The target is a muconolactone isomerase domain-containing protein from Chloroflexota.

Target sequence: MLYLVITTPLPGKPSEAQSDRQELWKWAAPLMDRGIIRDRYMYAKVGRGRMALFDVSSNEELHGYLSQWLEFVPAEMQVIPLMDSQAMMDYLASPTT

Starting nanobody (VHH), numbered sequentially along the chain, as is the target: EVQLQASGGGLVQAGGSLRLSCAASGSNYDRIVMAWYRQSPGKERELVAKSLTTYPIYADSVKGRFTISNDAAKNTVDLQMNSLKPEDTAVYYCNAYFYKFSGNTIRAASVWGQGTQVTVSS

None of these binders has been made or tested, and all structures and binding effects are computed predictions.

## Design 1: F101V

Is F101V predicted to be a gain-of-affinity swap?

Result: No, it reduces predicted affinity. In the starting design, F101 in the binder's CDR3 rests against H63 on a target helix. The valine variant yields no reliable model of the complex, so its contacts are unknown, but a short, branched side chain may fail to reach H63. The starting design remains the incumbent, the best so far.

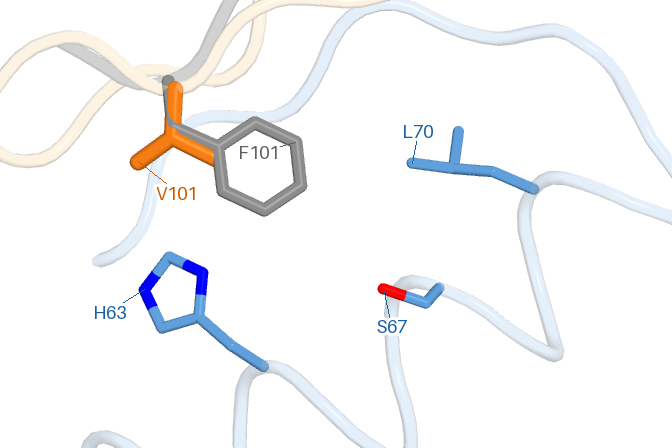
F101V beside target H63, S67 and L70, with the old side chain gray, the new one orange and target residues blue. Throughout, dashed lines are the polar contacts of just the one model drawn; the text follows the consensus of the predictions, so the two can differ.

## Design 2: I106Y

Imagine a binder that differs from the incumbent only by I106Y. How would its predicted affinity compare?

Result: It is higher, and I106Y is carried forward. CDR3 residue I106 lies against target L66, L70 and M77 and pairs its backbone with M77 on a target strand. Tyrosine keeps all this, extends the packing to H63 and V79, and hydrogen-bonds to H63. A long ring with a polar tip seems well suited to this hydrophobic patch bordered by histidine. Contacts shift elsewhere too: binder K50, for example, trades a hydrogen bond to target E71 for a salt bridge with D20.

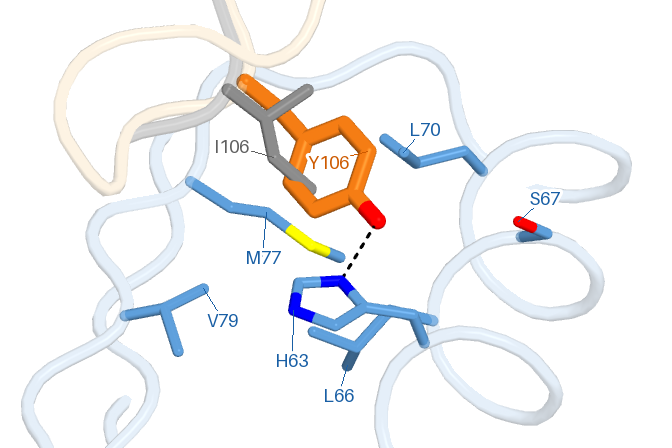
I106Y among target H63, L66, L70, M77 and V79.

## Design 3: Y106A

Does Y106A affect how the nanobody is predicted to bind?

Result: It seems to: modelled binding weakens sharply, so the incumbent stays. No trustworthy pose emerges. Alanine has neither the ring that covers target L66, L70 and M77 nor the hydroxyl to bond with H63. It could still pair through its backbone, which suggests that backbone pairing alone is insufficient here.

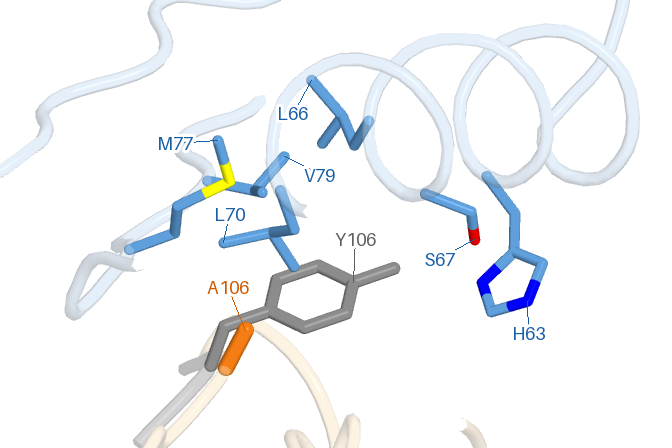
Y106A with target H63, L66, L70 and M77.

## Design 4: T54M and F101R

Is the variant with T54M and F101R worth synthesizing if my goal is tighter binding?

Result: Likely yes, since predicted binding improves, and both swaps are kept. In CDR2, T54 only grazes target E71, whereas methionine settles against Q68 and F72. In CDR3, F101 contacts target H63 and V79; arginine gives up V79 but stays against H63 and hydrogen-bonds to it and N59. Either the added packing or the polar contacts could be responsible, as the swaps arrive together.

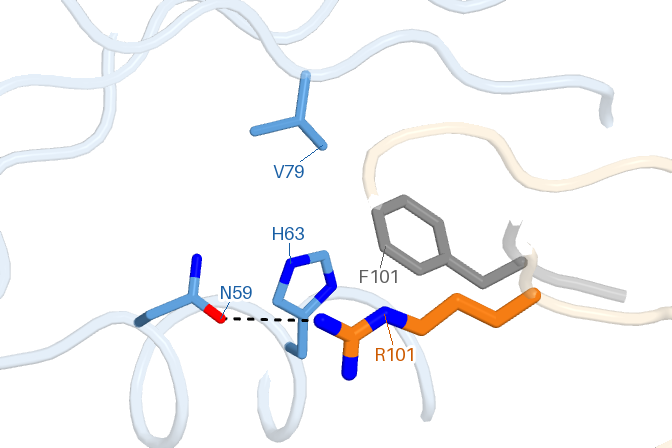
F101R near target N59, H63 and V79.

## Design 5: Y99H

So if I introduce Y99H, does predicted binding go down?

Result: No, it goes up, and H99 joins the incumbent. CDR3 residue Y99 leans on target L70 and hydrogen-bonds to the backbone of S67. Histidine keeps the packing but loses that bond, and binder Y97 also loses its bond to the L70 backbone. The smaller ring may fit more easily against the helix, but the contacts do not explain the gain.

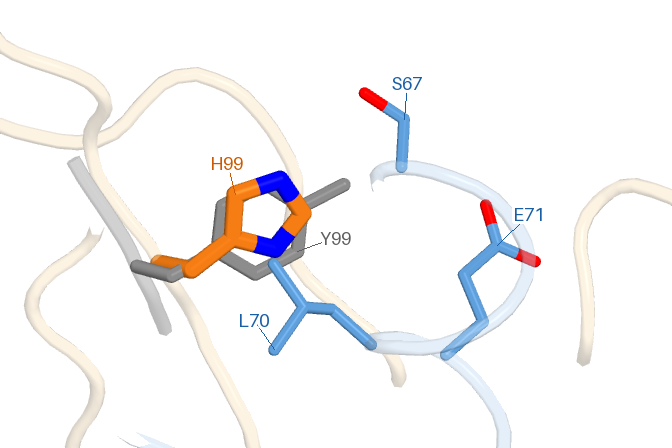
Y99H beside target S67, L70 and E71.

## Design 6: M54V

Does the M54V variant lose predicted affinity for the target?

Result: No, predicted affinity is roughly preserved. Valine meets target Q68 and F72 just as methionine does, and the neighbouring binder T53 adds packing against E71. This CDR2 site apparently accepts a shorter hydrophobic side chain. With no clear gain, M54 stays.

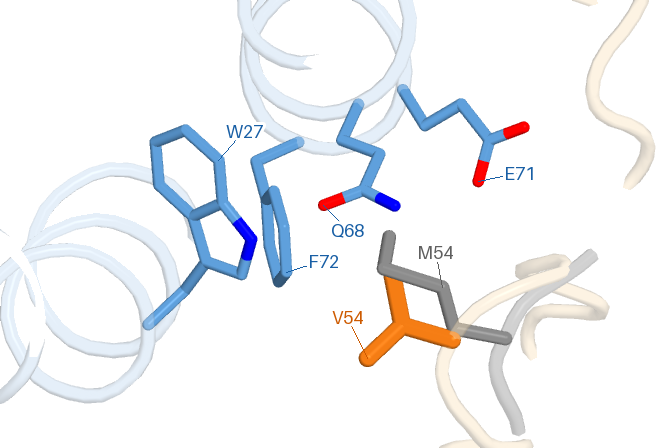
M54V with target W27, Q68, E71 and F72.

## Design 7: Y97H

Is Y97H a gain-of-affinity swap in the predictions?

Result: No, it greatly reduces predicted affinity and is not kept. Y97, at the base of CDR3, sits against P74 in a target loop. Aromatic rings pair well with proline, and a smaller, more polar ring may support that contact less well in this particular binder. The variant cannot be placed with confidence, so the cause is uncertain.

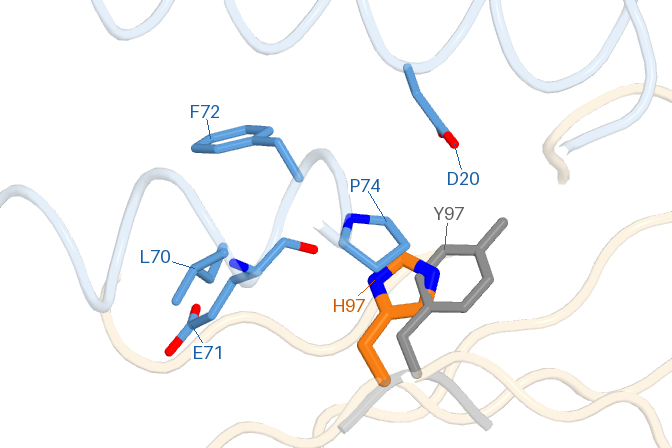
Y97H near target L70, E71, F72 and P74.

## Design 8: T105W

Suppose the incumbent changes only by T105W. How would its computed affinity compare?

Result: It is far lower, and T105 stays. This threonine makes only glancing contact with target M77, but it lies between binder N104 and Y106, whose backbones pair with the target strand. No dependable complex is found with tryptophan, whose bulk might disturb that pairing.

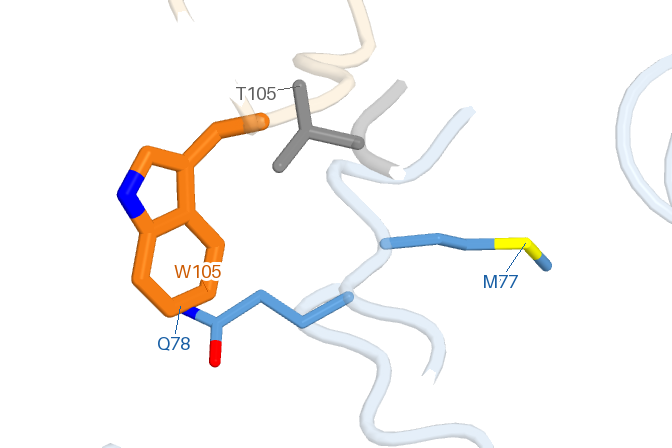
T105W laid onto the earlier design's pose, beside target M77 and Q78.

## Design 9: Y97F and A109S

Tell me whether Y97F with A109S affects predicted binding.

Result: It doesn't appear to, and neither swap is adopted. Phenylalanine rests on target P74 as tyrosine does, while CDR3 position 109 just brushes target L10 as either alanine or serine. Unless the two effects cancel, the Y97 hydroxyl contributes little here.

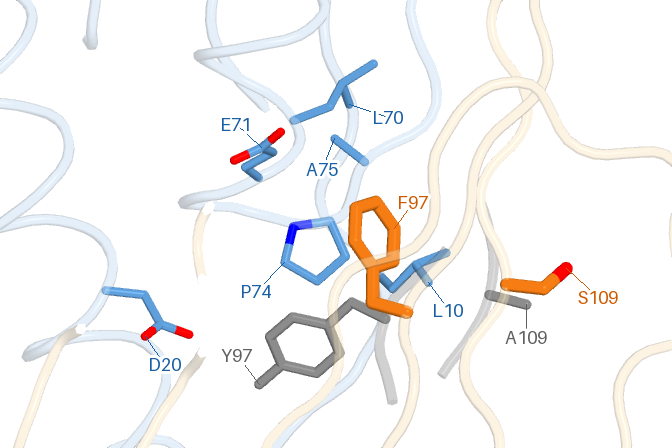
Y97F and A109S with target L10, L70, P74 and A75.

## Design 10: Y106I and S110T

For tighter binding, is it worth making the variant with Y106I and S110T?

Result: No, it is predicted to bind much worse, and both swaps are dropped. There is no reliable pose to inspect. Isoleucine cannot supply the hydrogen bond from Y106 to target H63, while S110, late in CDR3, hardly reaches target L10. Losing tyrosine is the likelier cause, though it is not isolated and the starting design does dock with I106.

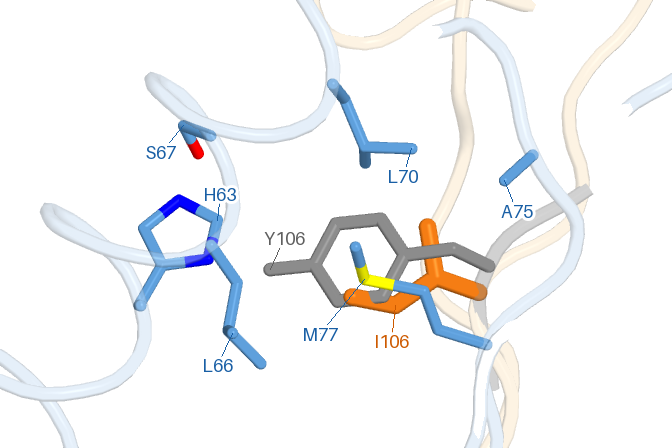
Y106I among target H63, L66, L70 and M77.

## Design 11: I57V and Y106W

If I introduce I57V and Y106W, does modelled binding go down?

Result: Yes, it drops steeply, and the incumbent stands. The model cannot settle on a pose. Valine shortens the CDR2 side chain that lies against target E23. Tryptophan keeps position 106 aromatic, but it is wider and lacks the hydroxyl for target H63. It may fit poorly between helix and strand, although either swap could be at fault.

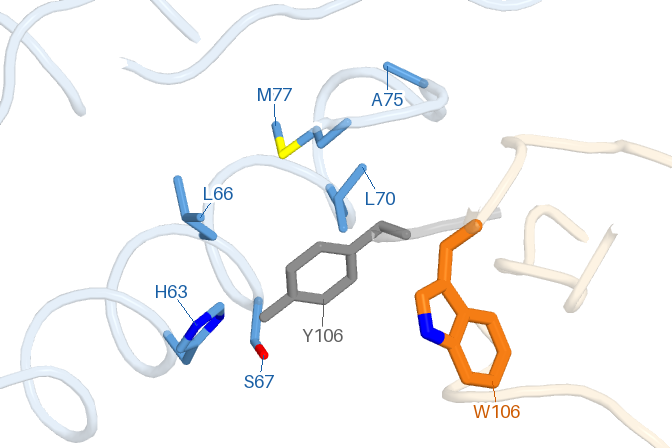
Y106W laid onto the earlier design's pose, with target H63, L66, L70 and M77.

## Design 12: N104I

Does the N104I variant lose computed affinity?

Result: Yes, computed affinity falls, so N104 stays. This CDR3 asparagine both pairs its backbone with target V79 and packs against it. Isoleucine keeps the backbone bond but loses the packing, and a new bond from binder Y97 to the target F72 backbone evidently does not compensate. A more hydrophobic side chain does not necessarily fit better beside a hydrophobic neighbour.

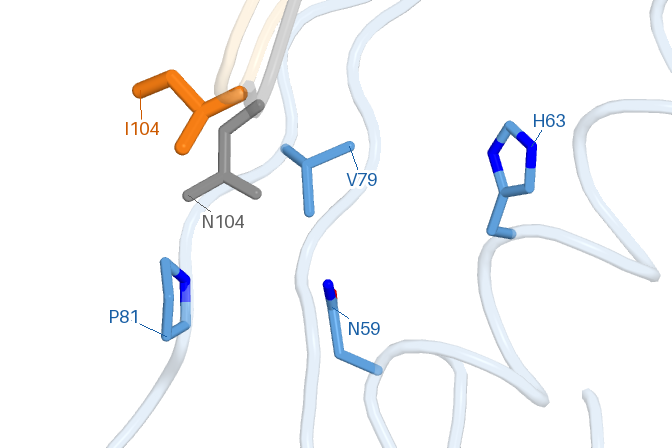
N104I near target H63, V79 and P81.

## Design 13: T53S and Y106I

Are T53S and Y106I together predicted to raise affinity?

Result: No, predicted affinity falls a long way, and neither is kept. CDR2 residue T53 hydrogen-bonds to target E71 through both backbone and side chain. Serine could in principle do the same, whereas isoleucine cannot replace the bond from Y106 to target H63. No credible pose is available to check, but a second large loss involving Y106I points toward the missing tyrosine.

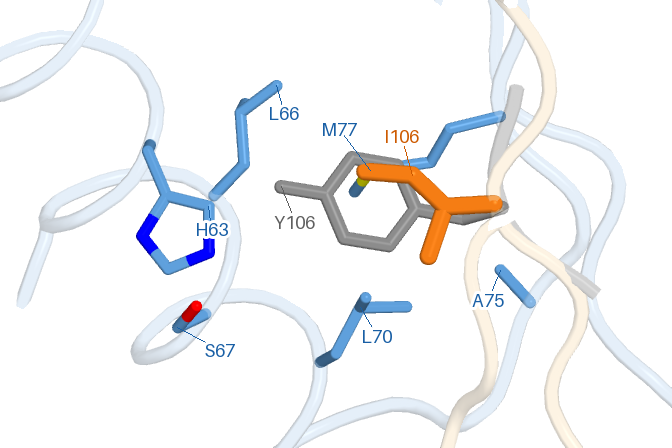
Y106I beside target H63, L66, L70 and M77.

## Design 14: S110R

Picture the incumbent with S110R as its only change. How would predicted affinity compare?

Result: It is higher, and R110 is carried forward. Serine just skims target L10, while arginine also comes within reach of E16, D20 and P74. All these contacts are light and no salt bridge appears, so the explanation is tentative: the positive charge may benefit from lying near acidic E16 and D20.

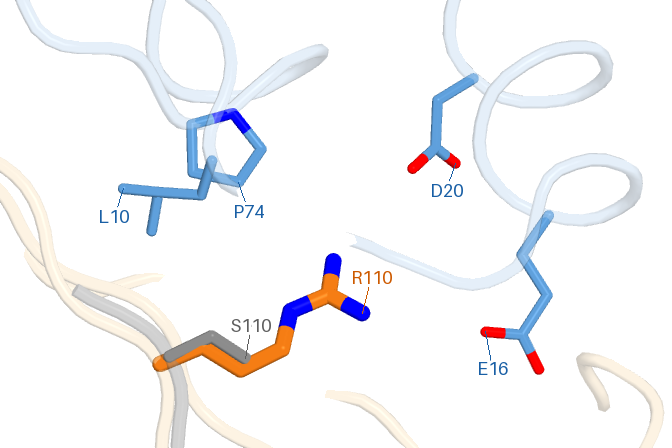
S110R with target L10, E16, D20 and P74.

## Design 15: H99Y and R101F

Do H99Y and R101F together affect computed binding?

Result: They seem to: computed binding weakens, so H99 and R101 remain. Both swaps restore starting residues. H99 now lies against target S67 and L70, but tyrosine keeps only L70. Phenylalanine still contacts target H63 but cannot hydrogen-bond to it as arginine does. Binder R31, N104 and A108 also lose packing, while K50 gains a bond to the target F72 backbone. The loss agrees with designs 4 and 5 but cannot be divided between the swaps.

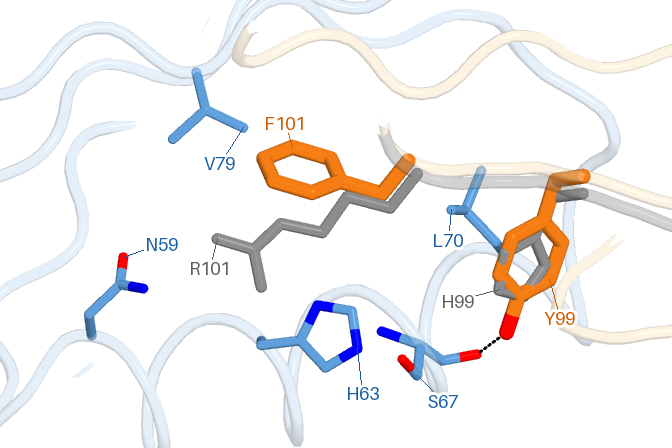
H99Y and R101F near target N59, H63, S67 and L70.

## Design 16: N104S

Is N104S worth synthesizing if I want a tighter binder?

Result: No, it is expected to bind worse, and N104 is retained. Serine preserves both the backbone bond and the packing with target V79, so the local contacts do not account for the decline. Farther away, binder M54 loses touch with target W27. Since isoleucine also falls short, asparagine may help shape this stretch of CDR3.

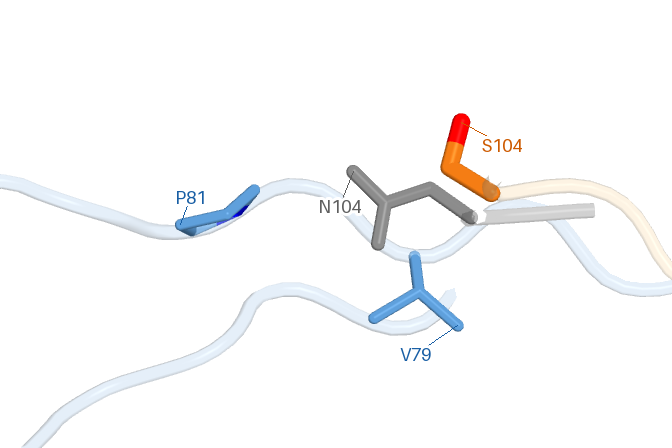
N104S beside target V79 and P81.

## Design 17: Y97H and A108S

So if I introduce Y97H with A108S, does predicted binding go down?

Result: No, it goes up, and both swaps enter the incumbent. Histidine keeps the contact with target P74 and adds hydrogen bonds to the backbone of L70 and E71. In CDR3, S108 retains alanine's packing on target L10, P74 and A75 and adds a bond to the A75 backbone. Binder R110 now lies against target L10 and bonds to the P11 backbone.

Y97H alone fares very poorly in design 7, before either S108 or R110 is present. Its effect therefore seems to depend on its surroundings, and neither swap here can take sole credit.

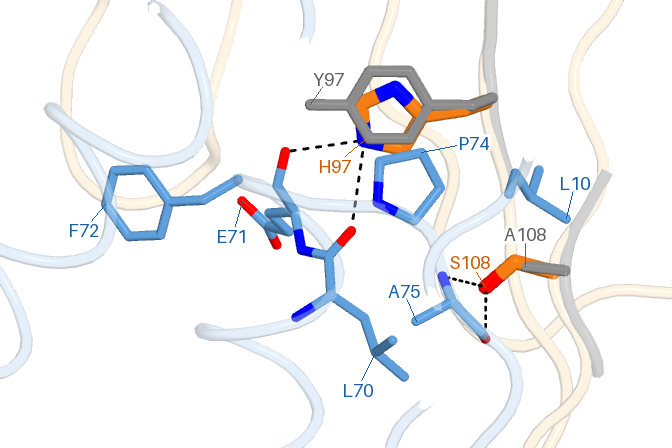
A108S and Y97H with target L10, L70, E71, P74 and A75.

## Design 18: N104E and Y106L

Does the variant with N104E and Y106L lose predicted affinity?

Result: Yes, much of its predicted affinity is lost, and both swaps are discarded. No convincing pose is found. Glutamate would put a charge beside hydrophobic target V79, and leucine lacks tyrosine's reach and its hydrogen bond to target H63. Both positions have already proved sensitive, so either or both may contribute.

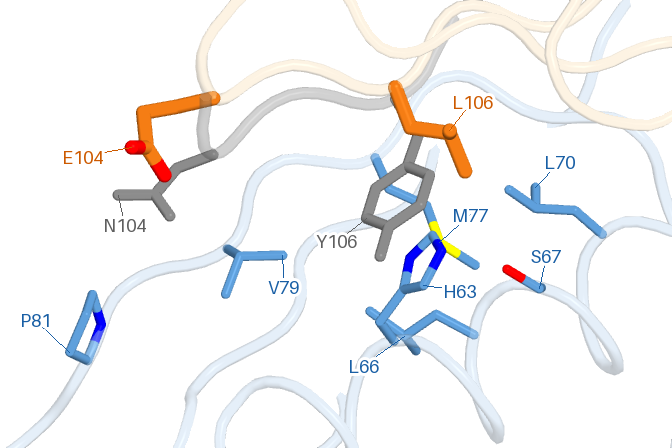
Y106L and N104E laid onto the earlier design's pose, with target H63, L66, L70, M77 and V79.

## The final binder

Design 17 is the overall best, carrying T54M, Y97H, Y99H, F101R, I106Y, A108S and S110R. It has a confidently modelled interface and is predicted to bind far better than the starting design.

Final sequence: EVQLQASGGGLVQAGGSLRLSCAASGSNYDRIVMAWYRQSPGKERELVAKSLTMYPIYADSVKGRFTISNDAAKNTVDLQMNSLKPEDTAVYYCNAHFHKRSGNTYRSARVWGQGTQVTVSS

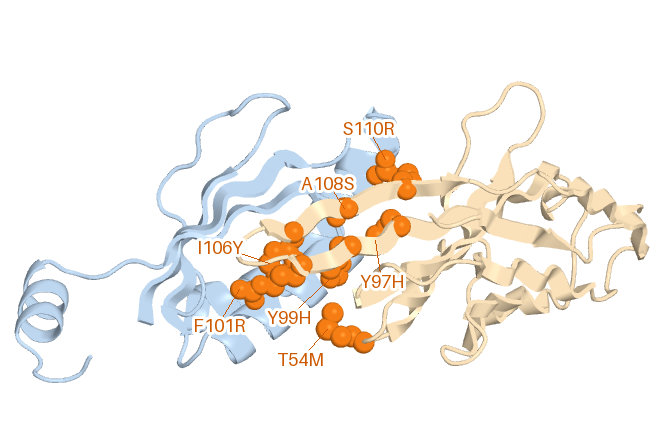
The final complex, with the target pale blue, the binder pale orange and side chains that differ from the start as orange spheres.

## What does this target want from a binder?

The predictions favor a CDR3 that pairs with the target strand at M77 and V79 and covers the adjoining helix. Binder Y106 is central, with a ring for target L66, L70 and M77 and a hydroxyl for H63. Nearby, they favor asparagine at 104, a long hydrogen-bond donor at 101 for target N59 and H63, and a compact histidine at 99 against S67 and L70. Binder H97 and S108, taken together, bond to the target backbone around P74, and arginine suits 110 near L10 and P11.

Outside CDR3, the models favor a hydrophobic residue at binder 54, methionine or valine, against target Q68 and F72. Binder R31 and T53 hold target E71, and in the final model binder E44, R45, K50 and R107 form salt bridges with target K13, E16, D20 and E76, respectively, though none of these contacts is tested in isolation.

The predictions argue against replacing binder Y106, since every variant that does so fares far worse. They also disfavor tryptophan at 105, valine at 101, isoleucine or serine at 104, and histidine at 97 without the accompanying changes at 108 and 110.